Interviewer: The target is the addiction module toxin RelE from Bacillota: MNKITFESYKRKNGHDEFIEWIQKLPKKDSAKLLRIIKETEVNGMLVAQRLKWVKKIDTNLYELRSKVGSNIQRAIYFHVVNGRYVITHGFTKKNAKTPLHEIEHAKEIRKEWYNHEN

The starting binder is a nanobody: QVQLQESGGGLVQPGGSLRLSCAASGSLLMLYDVGWYRQAPGKQREPVAISENDGTARYAEPVKGRFTISRDNAQNKVYLQMNSLKPEDTAVYYCWLKAILGGRESWGQGTQVTVSS

Predicted complex (target, then binder):
């Protein structure tokens, strides 16, 4: 089974940080990141890793990676079970490394997600 | 929940034109690939025109140059302009959305297009 699905975390109040962020990006940047997500779901994680669309950044934390010109976007996600993945949020790259506060924020969202599911 | 409502079908003479419209409520179309499929009697449903989320349009070979898909993300509308219609275009036309996140497909109920003298 190769089917991968991404979903974005939605809080009880309906707030979806990833969706709200992606709506604010320049059109080409949002389209490119969404296309990389779609292609990762279709082609699988091994292909996505080889094409450098995804990268592991911490224990059960990964990032989707896109670039349009000098604009670099990242979406952090984690694995749940089987082919199911959850995107915590996105951010625009300012440094070569993912900032620690983005990793910590993703861990907070992951904890919230597990508390609501279990 | 995405709900799809097609309109614009009908009876038209060969060489004529029709414009199909699809209203997609409950969605942000930027998060979807959108398109039109059709199904003639006794045949399988086939893609006609697809507008990917980045605006790239793709067409089935028999309709290239005659059909144009467009989308209006602000109004959540998808259109299919059909020119130079032929009897072979007779089919039920379905609006289609595919979510970028998760790949869930949504379909309209279809609108009949009949090209006949």
């Amino acid at each position: 089974m190769n089917k991968i699905t991404f979903e974005s975390y939605k809080r009880k109040n309906g707030h979806d940080e990833f969706i709200e962020w992606i709506q604010k990006l320049p059109k080409k940047d949002s389209a490119k990141l969404l296309r990389i997500i779609k292609e990762t779901e279709v082609n699988g994680m091994l292909v996505a890793q080889r094409l450098k669309w995804v990268k592991k950044i911490d224990t059960n934390l990964y990032e989707l990676r896109s670039k349009v010109g000098s604009n670099i976007q990242r979406a952090i996600y984690f694995h749940v079970v089987n082919g199911r993945y959850v995107i915590t949020h996105g951010f625009t790259k300012k440094n070569a490394k993912t900032p620690l506060h983005e990793i910590e924020h993703a861990k907070e969202i992951r904890k919230e997600w597990y508390n609501h599911e279990n | 929940q995405v709900q799809l409502q097609e309109s614009g079908g009908g009876l038209v003479q060969p060489g004529g034109s029709l414009r199909l419209s699809c209203a997609a409520s409950g969605s942000l179309l930027m998060l979807y690939d959108v398109g039109w499929y059709r199904q003639a009697p006794g045949k399988q449903r086939e893609p006609v025109a697809i507008s990917e989320n980045d605006g790239t349009a793709r067409y089935a070979e028999p309709v290239k140059g005659r059909f144009t898909i467009s989308r209006d993300n602000a109004q959540n509308k998808v259109y299919l302009q059909m020119n130079s219609l032929k009897p072979e275009d007779t089919a039920v036309y379905y609006c289609w959305l595919k979510a970028i996140l998760g790949g869930r497909e949504s379909w309209g109920q279809g609108t009949q297009v009949t090209v006949s003298s």

Where do they meet?

Designer: On RelE's helices and a neighbouring strand. Numbering runs sequentially along each chain, not by an antibody scheme. In the binder's CDR1 loop, Leu28 and Met30 rest against target Gln23, Leu31 meets target Ile19 and Leu34, and Asp33 forms a salt bridge with target Lys38. In CDR2, Glu52 and Asp54 pair with target Arg35. In CDR3, Ile100 lies against target Leu34 and Lys38, Leu101 sits among target Phe6, Phe18 and Ile37, and the Gly102 backbone hydrogen-bonds to target Phe6 and Glu41. All structures and binding effects here are inferred by computation, not observed.

Interviewer: What does p.Gly103Thr do in CDR3?

Designer: It gives a poorer predicted binder than the starting design, which remains the template, meaning the best design so far. The glycine grazes target Glu41, while threonine grazes target Thr5. Binder Leu101 gains target Ile19, but binder Met30 loses target Gln23. The loop may need glycine's flexibility.

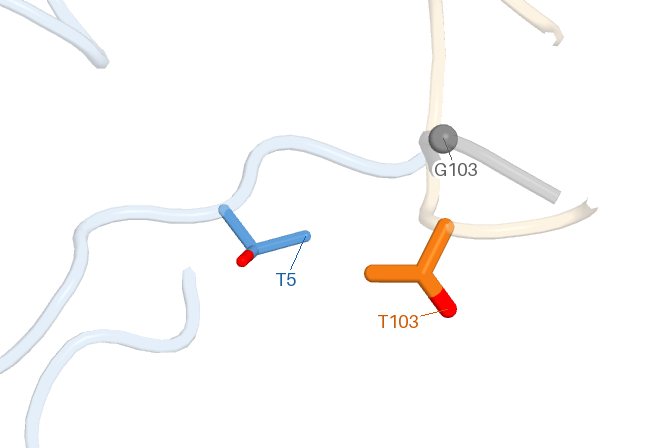
The p.Gly103Thr site near target Thr5, with the old binder laid onto the new pose, the old residue gray, the new orange and the target blue. Each close-up shows one of several predicted models, with close polar atoms joined by dashes; a bond that most other predictions lack is treated as absent in the text.

Interviewer: And p.Met30Phe in CDR1?

Designer: Predicted binding is about the same. The ring keeps methionine's contact with target Gln23 and adds target Ile22 and Leu34. Binder Asn53 also gains a hydrogen bond to target Lys38. The extra contacts bring no clear benefit, so the template stays.

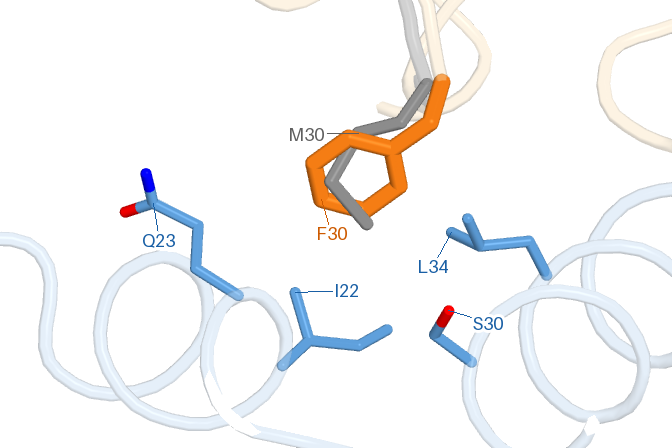
The p.Met30Phe site beside target Ile22, Gln23, Ser30 and Leu34.

Interviewer: What about the pair p.Met30Phe/p.Thr56Ile?

Designer: This mutant is expected to be a stronger binder and becomes the template. Phe30 again spreads across target Ile22, Gln23 and Leu34, while CDR2 position 56 has no lasting target contact as either residue. Since Phe30 alone is neutral, Ile56 seems to tip the balance, though the contacts do not show how.

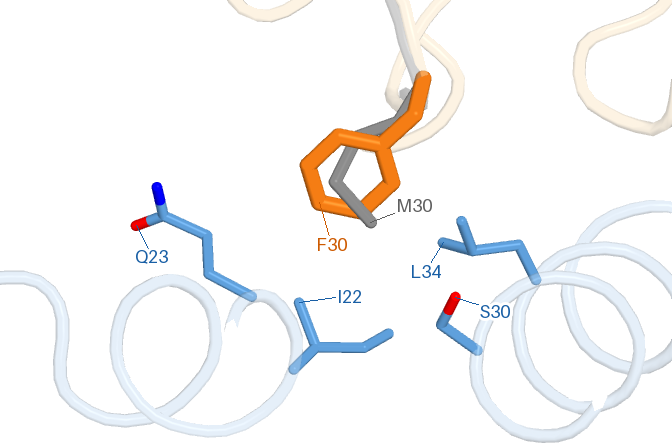
The p.Met30Phe half of the pair, with target Ile22, Gln23, Ser30 and Leu34.

Interviewer: How does p.Leu101Arg fare in CDR3?

Designer: It is a far poorer predicted binder. Leucine nestles against target Phe18 and Ile19, whereas the arginine mutant cannot be placed reliably on RelE. A long, charged side chain probably suits that hydrophobic patch badly.

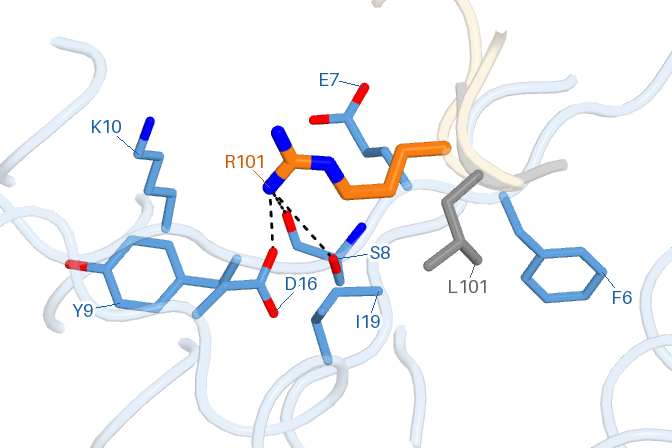
The p.Leu101Arg site with target Phe6 through Lys10, Asp16 and Ile19.

Interviewer: What happens with p.Leu31Phe/p.Asp33Arg in CDR1?

Designer: A much weaker binder is expected. The template's Leu31 touches target Ile19 and Leu34, and its Asp33 pairs with target Lys38, but the mutant has no dependable binding geometry. Arginine could repel that lysine, or the ring could crowd the helices; their effects cannot be separated.

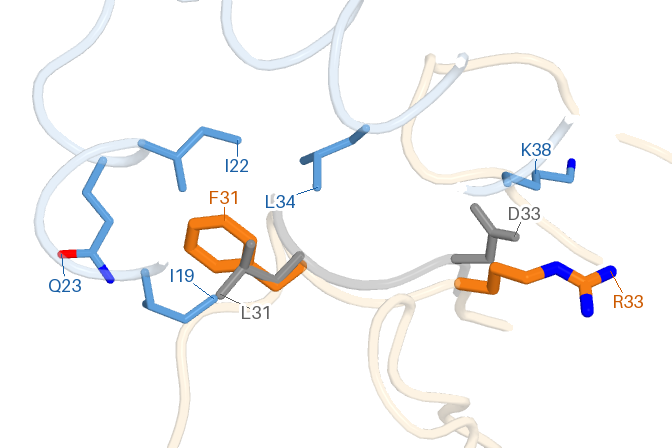
The p.Leu31Phe/p.Asp33Arg sites with target Ile19, Ile22, Gln23, Leu34 and Lys38.

Interviewer: And p.Leu29Phe/p.Val34Ala, in the same loop?

Designer: That is a better predicted binder, and both substitutions join the template. Neither position holds a contact with RelE before or after. The only new neighbours are binder Arg58 and target Arg35, like charges that hardly explain a gain. One or both substitutions may alter how the loop sits.

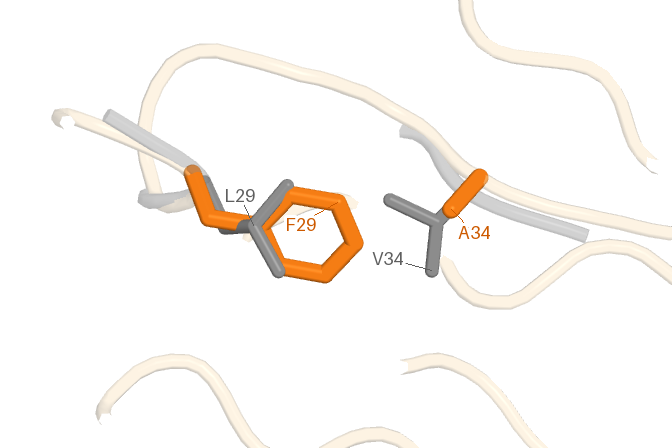
The p.Leu29Phe/p.Val34Ala sites, with no target residue near enough to draw.

Interviewer: What comes of p.Ile56Gln/p.Gly102Leu?

Designer: The mutant is expected to be a much weaker binder. Position 56 only brushes target Arg35 either way. Leu102, however, loses glycine's backbone hydrogen bond with target Phe6, and binder Leu101 leaves target Ile19. Disturbed pairing with the strand is a plausible cause, though losing Ile56 may contribute.

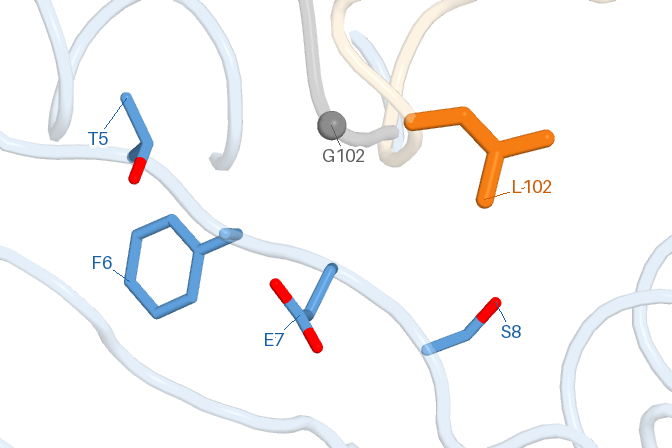
The p.Gly102Leu site beside target Thr5, Phe6, Glu7 and Ser8.

Interviewer: What does p.Asn53His do in CDR2?

Designer: It makes a better predicted binder and is carried forward. Asparagine offers just a hydrogen bond to target Lys38. Histidine keeps it, adds another to the backbone of target Ala31, and lies against target Ala31, Leu34, Arg35 and Lys38. A flat ring with polar nitrogens seems well suited to covering this helix while hydrogen-bonding to it. Binder Leu28 also picks up target Ile19.

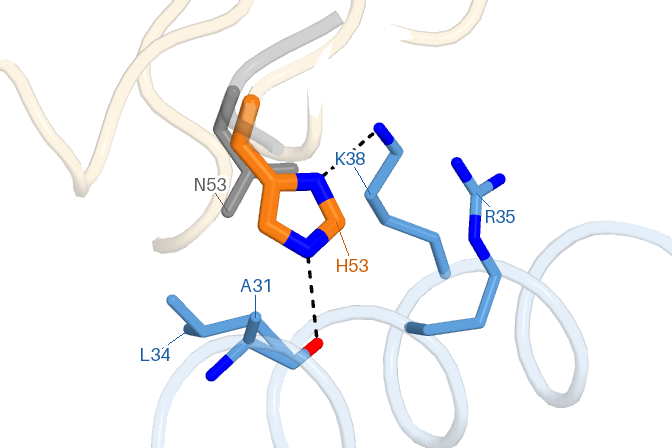
The p.Asn53His site with target Ala31, Leu34, Arg35 and Lys38.

Interviewer: How about p.Glu52Leu/p.Leu101Tyr?

Designer: A far poorer predicted binder results, with no trustworthy placement. The pair removes the carboxylate that bridges target Arg35 and Lys38 in the template, and puts a bulkier, more polar group where leucine meets target Phe18 and Ile19. Either could be responsible.

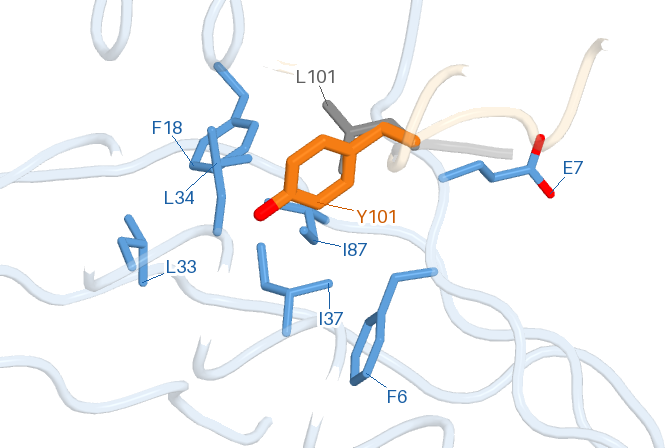
The p.Leu101Tyr substitution laid onto the template's pose, near target Phe6, Phe18, Leu34 and Ile37.

Interviewer: And p.His53Tyr/p.Leu101Lys?

Designer: This too is expected to be a much weaker binder, and its position on RelE is uncertain. Tyrosine may not reproduce histidine's hydrogen bonds to target Ala31 and Lys38, while lysine brings charge to leucine's hydrophobic site, echoing the arginine mutant.

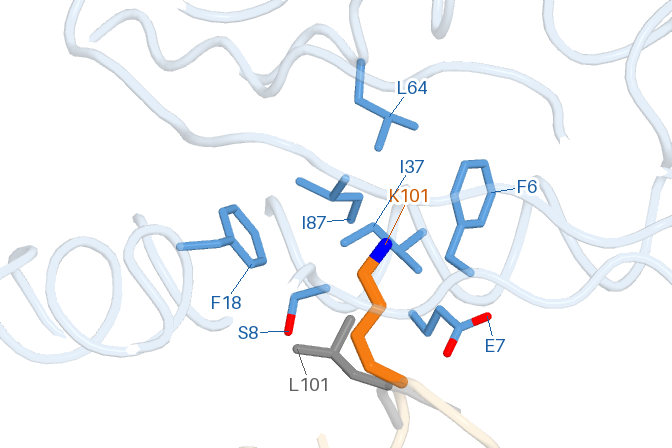
The p.Leu101Lys substitution laid onto the template's pose, near target Phe6, Phe18, Ile37 and Ile87.

Interviewer: What follows from p.Ala57Thr/p.Arg58Tyr in CDR2?

Designer: It is a comparable predicted binder, so the template stands. Position 57 stays clear of RelE, and Tyr58 removes the positive charge near target Arg35 without forming a contact of its own. Binder Leu28 loses target Ile19, which might offset any relief from repulsion.

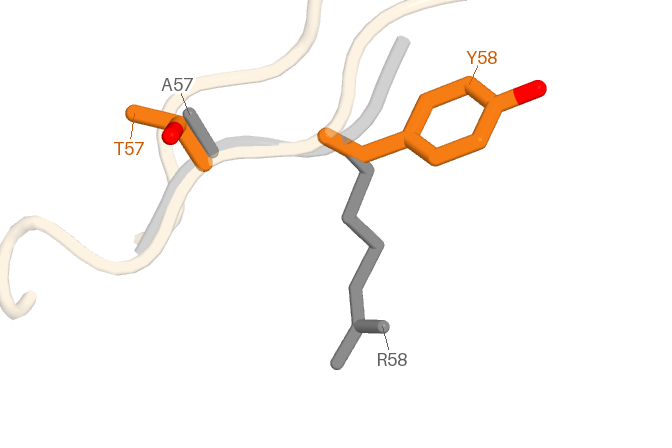
The p.Ala57Thr/p.Arg58Tyr sites, with no target residue within drawing range.

Interviewer: What about p.His53Ile?

Designer: The mutant is expected to be a weaker binder. Isoleucine touches only target Leu34, giving up histidine's hydrogen bonds and wider coverage of the helix. Binder Phe30 also loses target Leu34. Hydrophobicity alone appears insufficient at position 53.

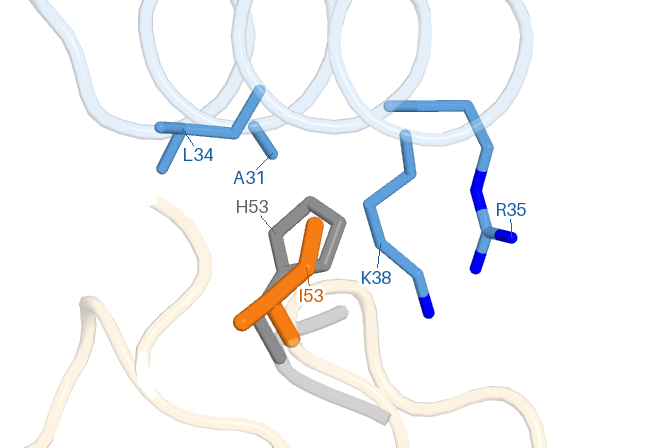
The p.His53Ile site with target Ala31, Leu34, Arg35 and Lys38.

Interviewer: How does p.Phe30Trp/p.Gly102Glu compare?

Designer: It is a poorer predicted binder. Tryptophan meets the same target residues as phenylalanine. Glu102 keeps the backbone bond to target Phe6 and gains a salt bridge with target Lys10, but also presses against the negatively charged target Glu7. That repulsion, or the larger ring, may outweigh the new bridge.

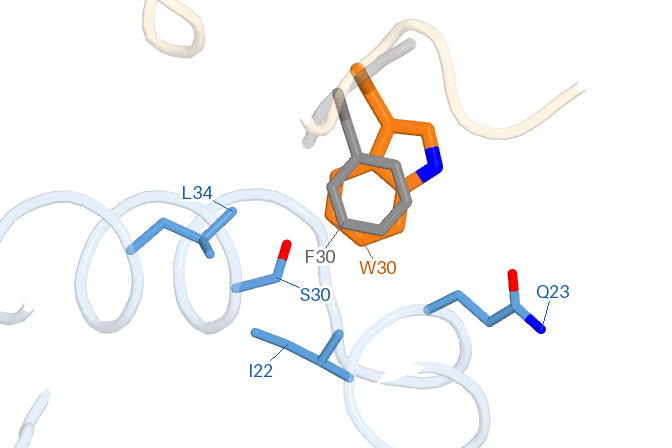
The p.Phe30Trp site with target Ile22, Gln23, Ser30 and Leu34.

Interviewer: And p.Leu101Gly?

Designer: A much weaker binder is expected. Glycine has no side chain to lay against target Phe18 and Ile19, and no convincing complex emerges. Since this substitution adds neither charge nor bulk, leucine's packing itself probably matters, although a looser loop could also hurt.

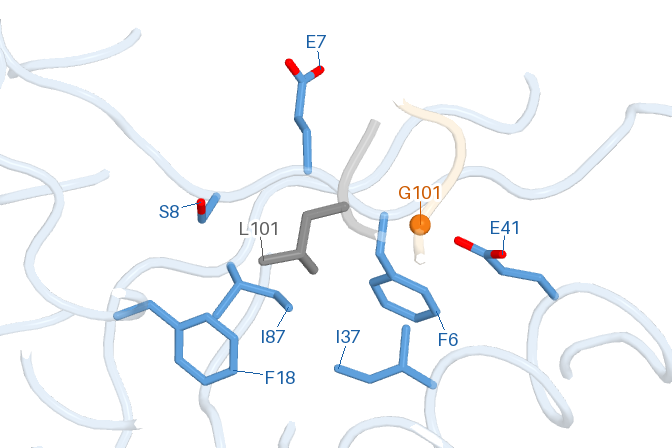
The p.Leu101Gly substitution laid onto the template's pose, near target Phe6, Phe18, Ile37 and Glu41.

Interviewer: What does p.Leu101Tyr/p.Gly102Trp give?

Designer: It gives a far poorer predicted binder, without a reliable arrangement on RelE. Two large aromatics replace the leucine against target Phe18 and Ile19 and the glycine bonded to target Phe6. Crowding between helix and strand is plausible, but neither substitution can be singled out.

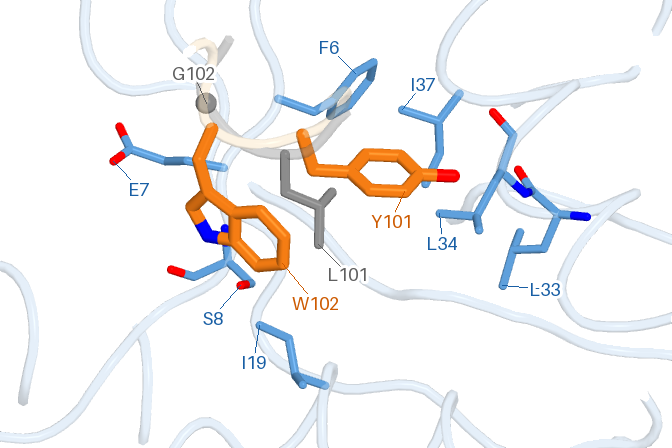
The p.Leu101Tyr/p.Gly102Trp pair laid onto the template's pose, near target Phe6, Ile19, Leu34 and Ile37.

Interviewer: And p.Leu101Ile?

Designer: Predicted binding is essentially unchanged, and the template keeps leucine. Isoleucine retains target Phe18 and Ile19 and also reaches target Glu7, Ser8, Leu34 and Ile37. An aliphatic side chain of this size seems to be what counts, whichever way it branches.

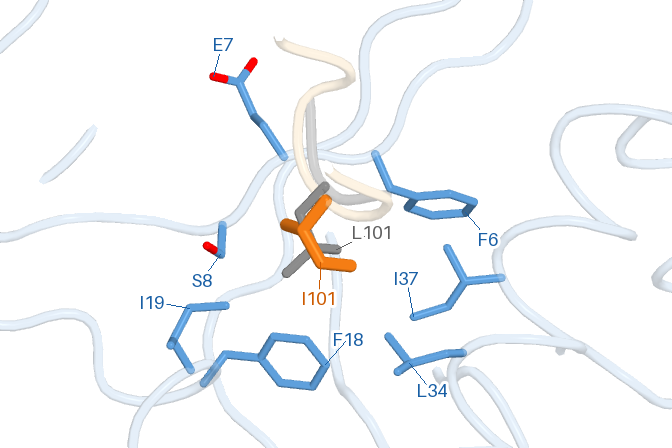
The p.Leu101Ile site among target Phe6, Glu7, Ser8, Phe18, Ile19, Leu34 and Ile37.

Interviewer: What happens with p.Asp33Pro/p.Ile56Glu?

Designer: That mutant is expected to be a much weaker binder. Proline loses the salt bridge to target Lys38, and Glu56 lacks isoleucine's glancing contact with target Arg35. The nanobody shifts: its Leu101 gains a backbone hydrogen bond with target Ser8, but its Phe30 leaves target Ile22 and Leu34, and its Leu31 leaves target Ile19. Proline may distort CDR1, though its role is not isolated.

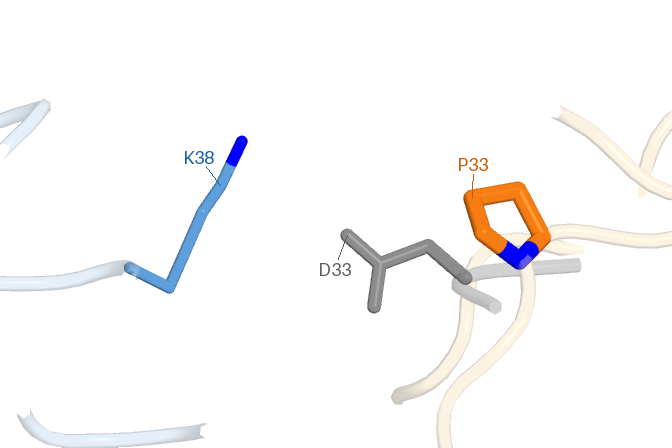
The p.Asp33Pro site with target Lys38.

Interviewer: What about p.Gly102Leu by itself?

Designer: It is a poorer predicted binder. The backbone bond with target Phe6 disappears again, and binder Leu28 and Leu101 both lose target Ile19, although Leu101 gains target Phe6. Glutamate at 102 keeps that bond, so a side chain does not automatically break it, but glycine seems to fit most easily.

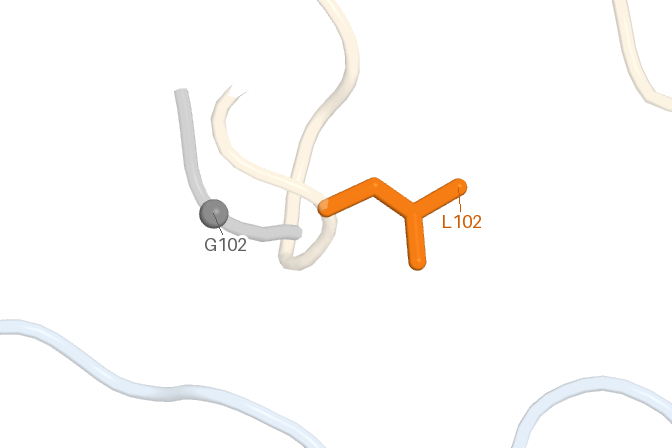
The p.Gly102Leu site, with the old binder laid onto the new pose and no target residue near enough to draw.

Interviewer: And p.Leu31Met/p.Leu101Gly?

Designer: The expectation is a much weaker binder, with no well-defined placement. Methionine might preserve Leu31's contacts with target Ile19 and Leu34, but it does not make up for removing the side chain against target Phe18 and Ile19, a change that is very costly alone.

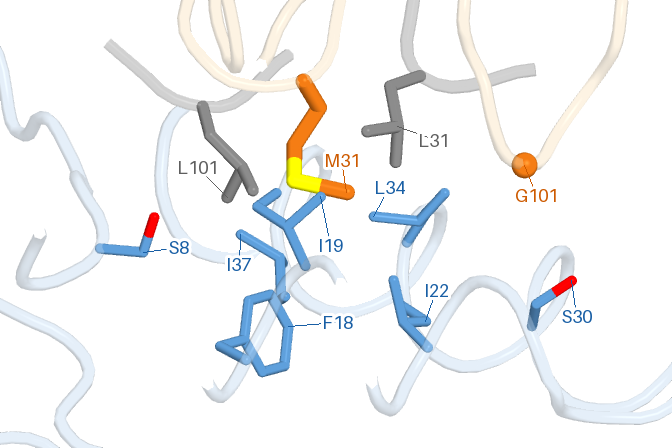
The p.Leu31Met/p.Leu101Gly sites near target Phe18, Ile19, Ile22, Leu34 and Ile37.

Interviewer: Which design is best overall?

Designer: The template carrying p.Leu29Phe/p.Met30Phe/p.Val34Ala/p.Asn53His/p.Thr56Ile. It is a far better predicted binder than the start, and its interface is modelled with confidence.

Its sequence is: QVQLQESGGGLVQPGGSLRLSCAASGSLFFLYDAGWYRQAPGKQREPVAISEHDGIARYAEPVKGRFTISRDNAQNKVYLQMNSLKPEDTAVYYCWLKAILGGRESWGQGTQVTVSS

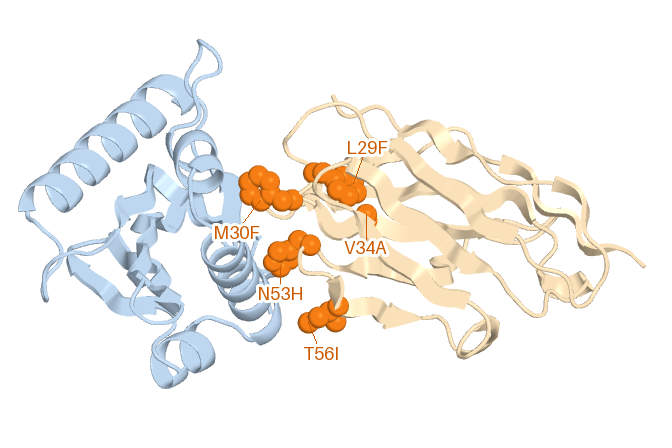
The whole final complex, with the target pale blue, the binder pale orange and side chains that differ from the start as orange spheres.

Interviewer: What does this target want from a binder?

Designer: The predictions favor hydrophobic packing beside acidic partners for RelE's basic helix. Binder position 101 wants leucine or isoleucine against target Phe18 and Ile19, followed by Gly102 bonding to the backbone of target Phe6, and another glycine at 103. Binder Leu28, Phe30, Leu31 and Ile100 cover the helical surface around target Ile19, Gln23 and Leu34. Binder Asp33, Glu52 and Asp54 complement target Arg35 and Lys38, while position 53 does best with histidine, which both packs and hydrogen-bonds. Binder Ile56 and the Phe29/Ala34 pair are favored for reasons the contacts leave open.

The predictions disfavor arginine or glycine at binder position 101, leucine at 102, threonine at 103 and isoleucine at 53. Tyrosine or lysine at 101 and loss of binder Asp33 or Glu52 also look risky, though that evidence comes only from combined substitutions.